Nanobody Replacements Against Cellular Retinoic Acid-Binding Protein 2

The target is cellular retinoic acid-binding protein 2 from Mytilus, and the binder is a 116-residue nanobody (VHH).

Target sequence: MALDEIKAQICGKWKLDRSENFDDFLKELGLNVVFRKMAESAKPVVEFTIEDNTIKMISKVSFFNQVINIKLDGEYQQSFEGTEMNCNSKWENNKLITEANPIDGKGKTQKFQRERVNDELVQTMWVGDVVCVRTFKPTD

Starting nanobody: QLQLVESGGGLVQAGGSMRLSCAASGTIGNYMIGWHRQAPGKQRELVAHIMWSAYEYDDSVKGRFTISRDNTKNTVYLQMNSLKVEDTAVYYCAAIPVNGDPSLYWGQGTQVTVSS

The site includes target Val34 and Phe35 on a helix, Phe63 and Phe64 where a loop meets a strand, and loops carrying Asn32, Glu81 and Gly82. Numbering is sequential along each chain and follows no antibody scheme.

All structures and outcomes here come from a prediction model, with no experimental check. Each mutant is compared with the working design, the best so far, which is initially the starting nanobody.

1. Q: What does P97L do in the binder's CDR3?

A: Predicted affinity falls, so proline stays. The backbone of Pro97 hydrogen-bonds to target Asn32, whereas the leucine mutant cannot be placed reliably. Proline's ring restricts the backbone and may hold the loop in shape for that bond.

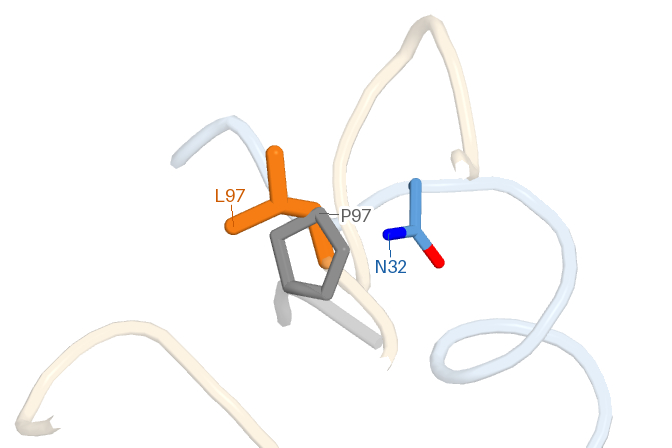
P97L is laid onto the earlier design's pose, with the old side chain gray, the new one orange and target Asn32 blue. Throughout, dashed lines are the polar contacts of just the one model drawn; some don't hold up in repeat predictions, and the text doesn't count them.

2. Q: How does E56Y fare in CDR2?

A: It is predicted to be advantageous and joins the working design. Glu56 lies against target Phe63, while tyrosine reaches both Ser62 and Phe63. An aromatic ring probably suits this phenylalanine better than a charged carboxylate does. Nearby, binder Ser53 gains a hydrogen bond to target Gln66, and binder Tyr55 settles against target Asn65 with a hydrogen bond between their backbones. Binder Ile96 loses contact with target Val34.

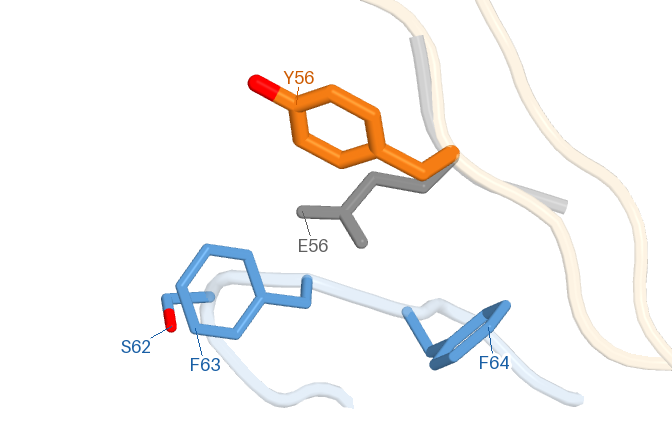
E56Y is shown with target Ser62, Phe63 and Phe64, the old binder laid onto the new pose.

3. Q: What follows when W52G removes a CDR2 side chain?

A: The mutant is far less likely to bind, by the model, and is set aside. Trp52 rests on target Glu81 and Gly82; with glycine, no dependable binding arrangement emerges. In this working design, the loop may rely on the ring's contacts or on a less flexible backbone.

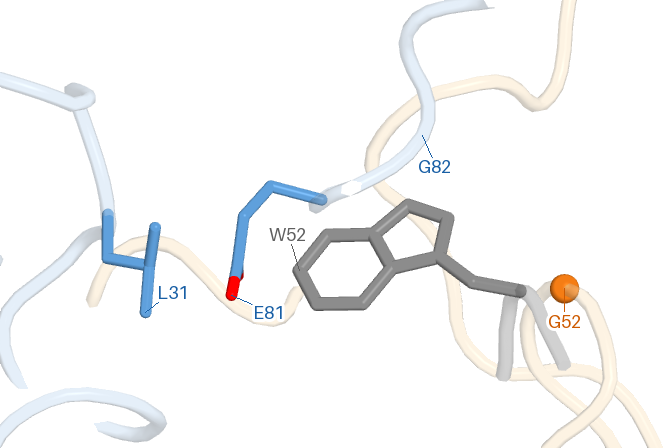
W52G is laid onto the earlier design's pose beside target Leu31, Glu81 and Gly82.

4. Q: And A54P, in the same loop?

A: Predicted affinity decreases sharply, and alanine is kept. Ala54 fits against target Phe64 and Gln66, but the mutant's position is uncertain. Proline lacks an amide hydrogen and limits backbone angles, so it may distort the stretch where binder Tyr55 pairs with the target strand.

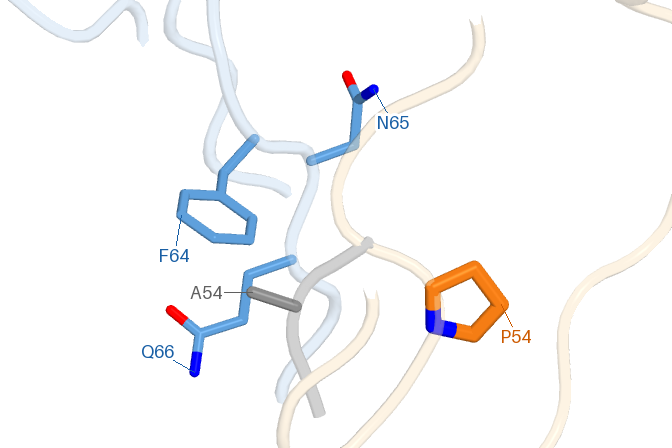
A54P is laid onto the earlier design's pose beside target Phe64, Asn65 and Gln66.

5. Q: What about W52N, which puts a small amide in CDR2?

A: It is predicted to be severely damaging, so the working design stands. The model finds no trustworthy complex in which to inspect Asn52. Presumably asparagine cannot supply the support that tryptophan gives this design at target Glu81 and Gly82.

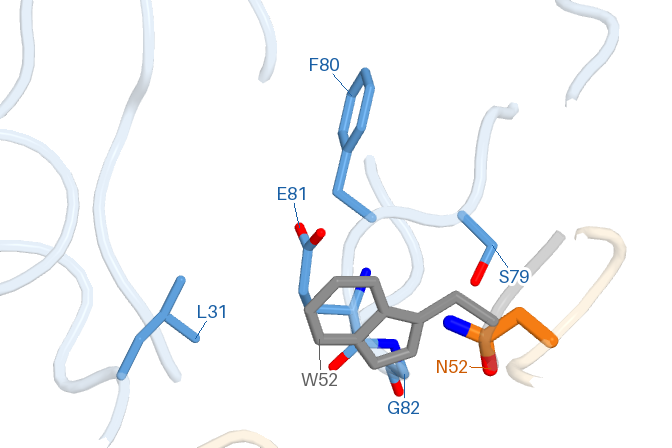
W52N is shown with target Leu31, Ser79, Phe80, Glu81 and Gly82.

6. Q: What is the effect of N99R in CDR3?

A: Predicted affinity rises, and arginine is carried forward. Asn99 only grazes target Gly30 and Asn32. Arg99 lies along target Gly30 and Leu31 and hydrogen-bonds to the backbones of Leu29 and Glu81. Its length and its guanidinium group, a good donor to carbonyl oxygens, appear to let it bridge separate target segments.

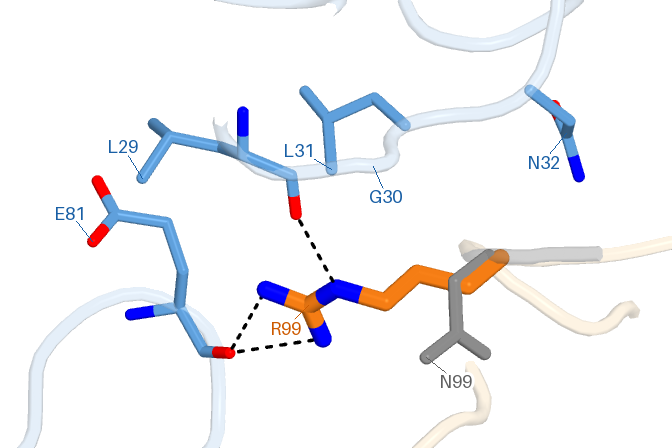
N99R appears with target Leu29, Gly30, Leu31, Asn32 and Glu81.

7. Q: Turning to CDR1, what comes of M32V?

A: The replacement is predicted to be damaging, and methionine remains. Both side chains touch target Phe35 and Phe64, so the contacts alone do not explain this. Short, branched valine may fill the space by these rings less well than flexible methionine.

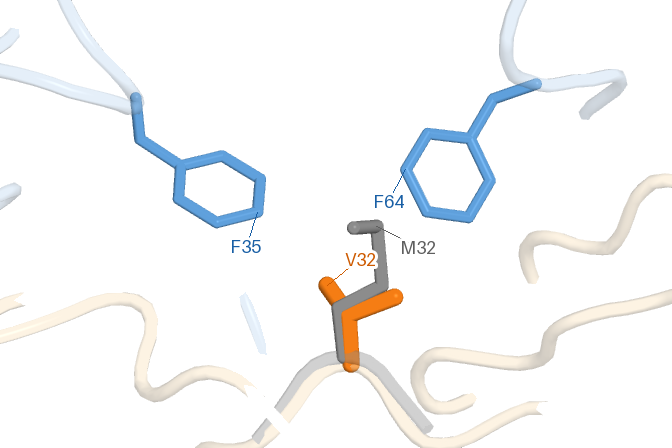
M32V appears with target Phe35 and Phe64.

8. Q: How does Y55L in CDR2 compare?

A: Predicted affinity decreases, so Tyr55 is retained. Leucine preserves the backbone hydrogen bond with target Asn65 but no longer packs against that residue, and binder Ser53 loses its bond to target Gln66. The broad ring may help seat CDR2 along the strand.

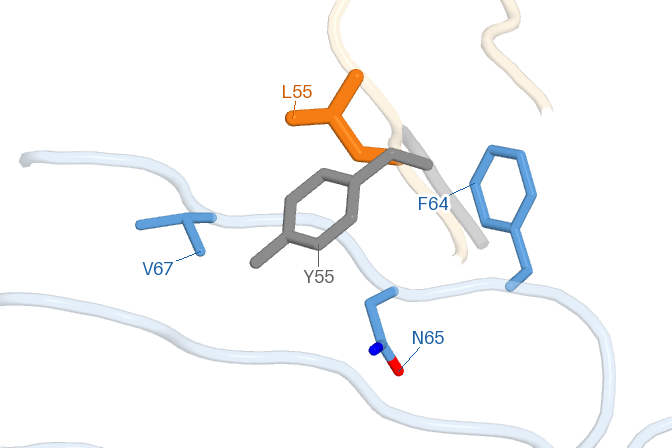
Y55L is drawn with target Phe64, Asn65 and Val67.

9. Q: What happens with M51L, also in CDR2?

A: It is predicted to be tolerated, with about the same result, and the working design keeps Met51. Either residue contacts target Phe35 and Phe64, which suggests that a hydrophobic side chain of roughly this volume is enough.

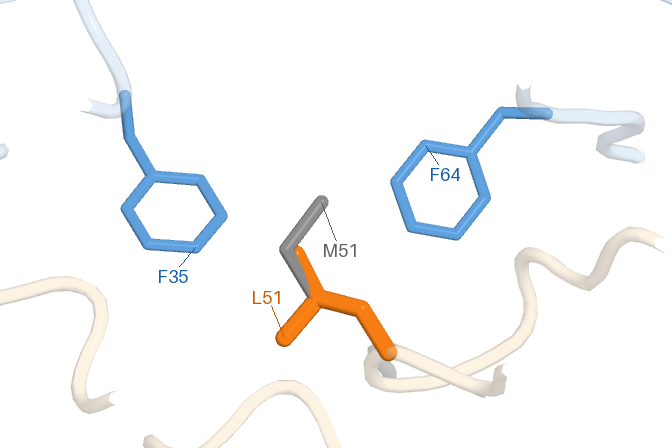
M51L is drawn with target Phe35 and Phe64.

10. Q: V98I adds one carbon in CDR3; what is the result?

A: Predicted affinity is essentially unchanged, and valine stays. Isoleucine keeps the backbone hydrogen bonds to target Asn32 and the contact with Phe35. It gives up valine's contact with target Leu31, apparently at little cost.

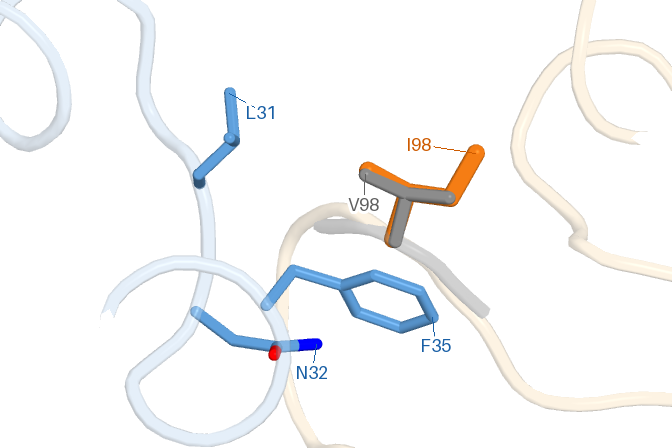
V98I is shown with target Leu31, Asn32 and Phe35.

11. Q: Where does Y56L in CDR2 leave the binder?

A: It is less likely to bind, by the model, so tyrosine is kept. Leucine still meets target Phe63 but misses Ser62. Binder His49 also loses its hydrogen bond to the Phe63 backbone, and both it and binder Met32 lose contact with target Phe64. Since glutamate and leucine both trail tyrosine, the ring's shape and reach probably count for more than hydrophobicity alone.

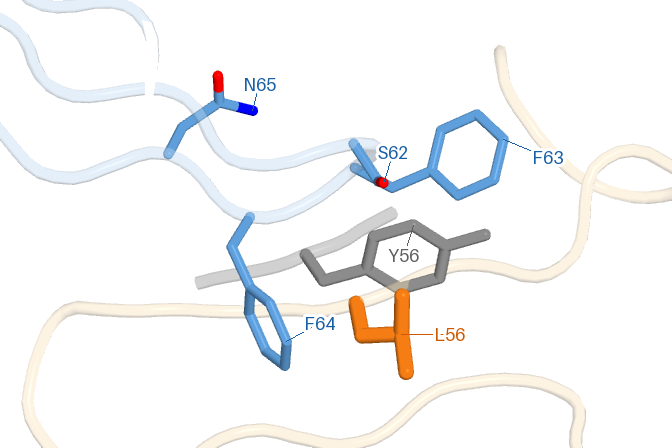
Y56L appears with target Ser62, Phe63, Phe64 and Asn65.

12. Q: What does I96P do in CDR3?

A: Predicted affinity falls steeply, and the mutant is dropped. Ile96 leans on target Phe35, while the proline version has no reliable placement. A proline directly before binder Pro97 may force the loop out of the shape that meets target Asn32.

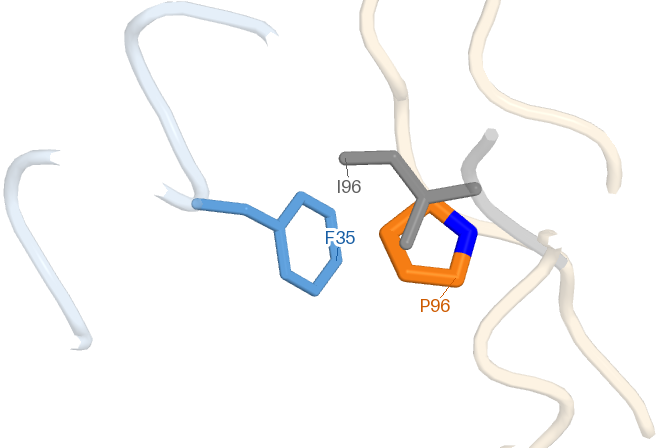
I96P is laid onto the earlier design's pose beside target Phe35.

13. Q: How does W52G fare in CDR2 of the present working design?

A: Predicted affinity increases, and Gly52 is adopted. Tryptophan's contacts with target Glu81 and Gly82 disappear, and glycine merely brushes Ser79. However, binder Ser53 gains a hydrogen bond to target Gln78, and binder Arg99 gains one to target Thr83. This mutant differs from mutant 3 only by N99R, so the effect of W52G depends on that replacement. Perhaps, once arginine holds target Glu81, the bulky ring is dispensable and its removal allows a closer fit.

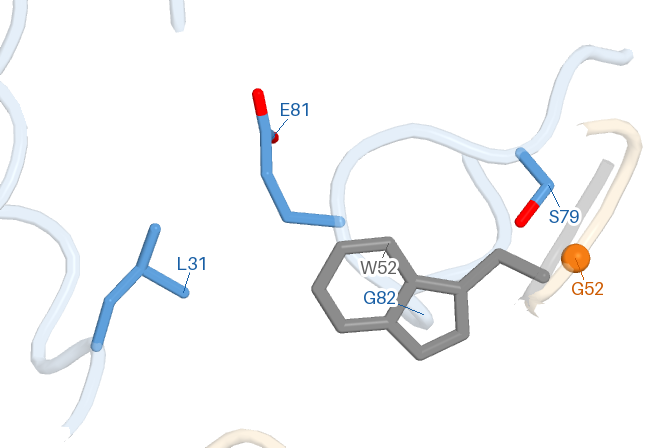
W52G is shown with target Leu31, Ser79, Glu81 and Gly82.

14. Q: What about V98Q, which brings an amide into CDR3?

A: This mutant is much less likely to bind, by the model, and Val98 remains. Glutamine keeps the bonds to target Asn32, touches Glu81 and adds hydrogen bonds to the Glu81 and Gly82 backbones, but it leaves Phe35. Binder Met32 trades target Phe35 and Phe64 for Met38, and binder Met51 loses Phe64. The added polar bonds seem unable to repay the disruption of this hydrophobic cluster.

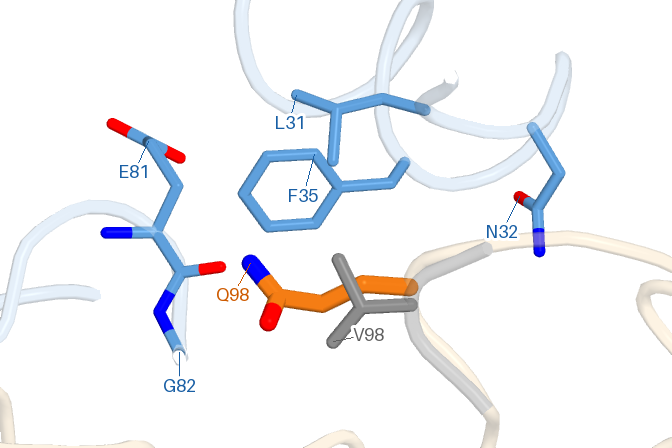
V98Q appears with target Leu31, Asn32, Phe35, Glu81 and Gly82.

15. Q: I96V removes one carbon in CDR3; what follows?

A: It is predicted to be damaging, so isoleucine stays. Both residues contact target Phe35, leaving the difference unexplained, though the larger side chain may cover the ring more fully.

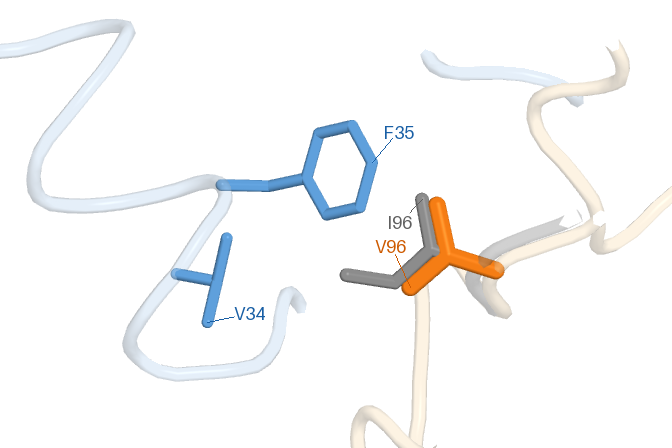
I96V is drawn with target Val34 and Phe35.

16. Q: What is the effect of A54G in CDR2?

A: Predicted affinity holds about level, and the working design keeps alanine. Ala54 sits against target Phe64 and Gln66, whereas glycine only skims these and Asn65. Binder Met32 and His49 also lose target Phe64, so the contacts do not account for the even result. Alongside A54P, it suggests that backbone shape matters more here than the methyl group.

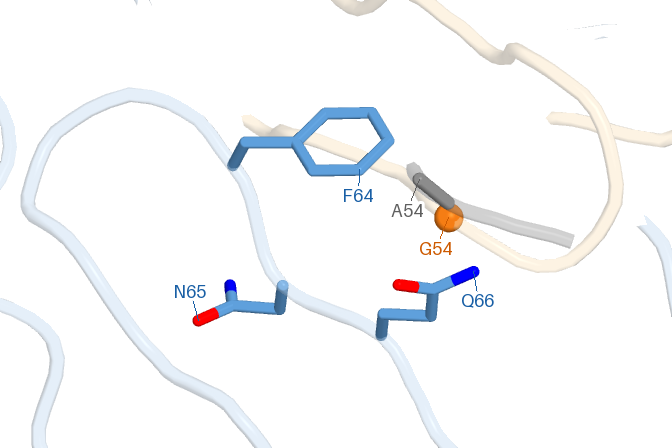
A54G is shown with target Phe64, Asn65 and Gln66.

The best design overall is mutant 13, which carries W52G, E56Y and N99R. By the model, it is far more likely to bind than the starting nanobody, although confidence in its interface is moderate.

Final nanobody: QLQLVESGGGLVQAGGSMRLSCAASGTIGNYMIGWHRQAPGKQRELVAHIMGSAYYYDDSVKGRFTISRDNTKNTVYLQMNSLKVEDTAVYYCAAIPVRGDPSLYWGQGTQVTVSS

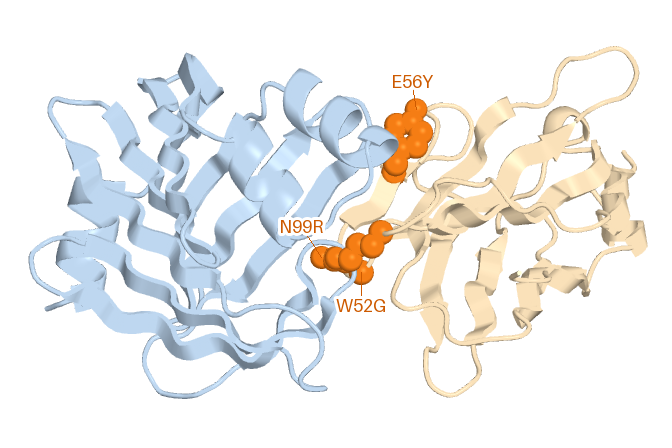
The whole final complex has the target in pale blue and the binder in pale orange, with side chains that differ from the start as orange spheres.

What does this target want from a binder? The predictions favor hydrophobic cover for target Phe35 and Phe64, supplied by methionine at binder position 32, methionine or leucine at 51, isoleucine at 96 and valine or isoleucine at 98. Along target Ser62 to Gln66, they favor tyrosines at binder 55 and 56, a small residue at 54, and hydrogen bonds from His49 and Ser53. In CDR3, the backbones of Pro97, Val98 and Gly100 hold target Asn32, while binder Arg99 links target Leu29 to Glu81 and Thr83. Glycine at binder 52 is favored only with that arginine present.

The predictions argue against proline at binder 54 or 96, valine at 32 or 96, leucine at 55, 56 or 97, and glutamine at 98. They also disfavor exchanging Trp52 for glycine or asparagine while position 99 is still asparagine.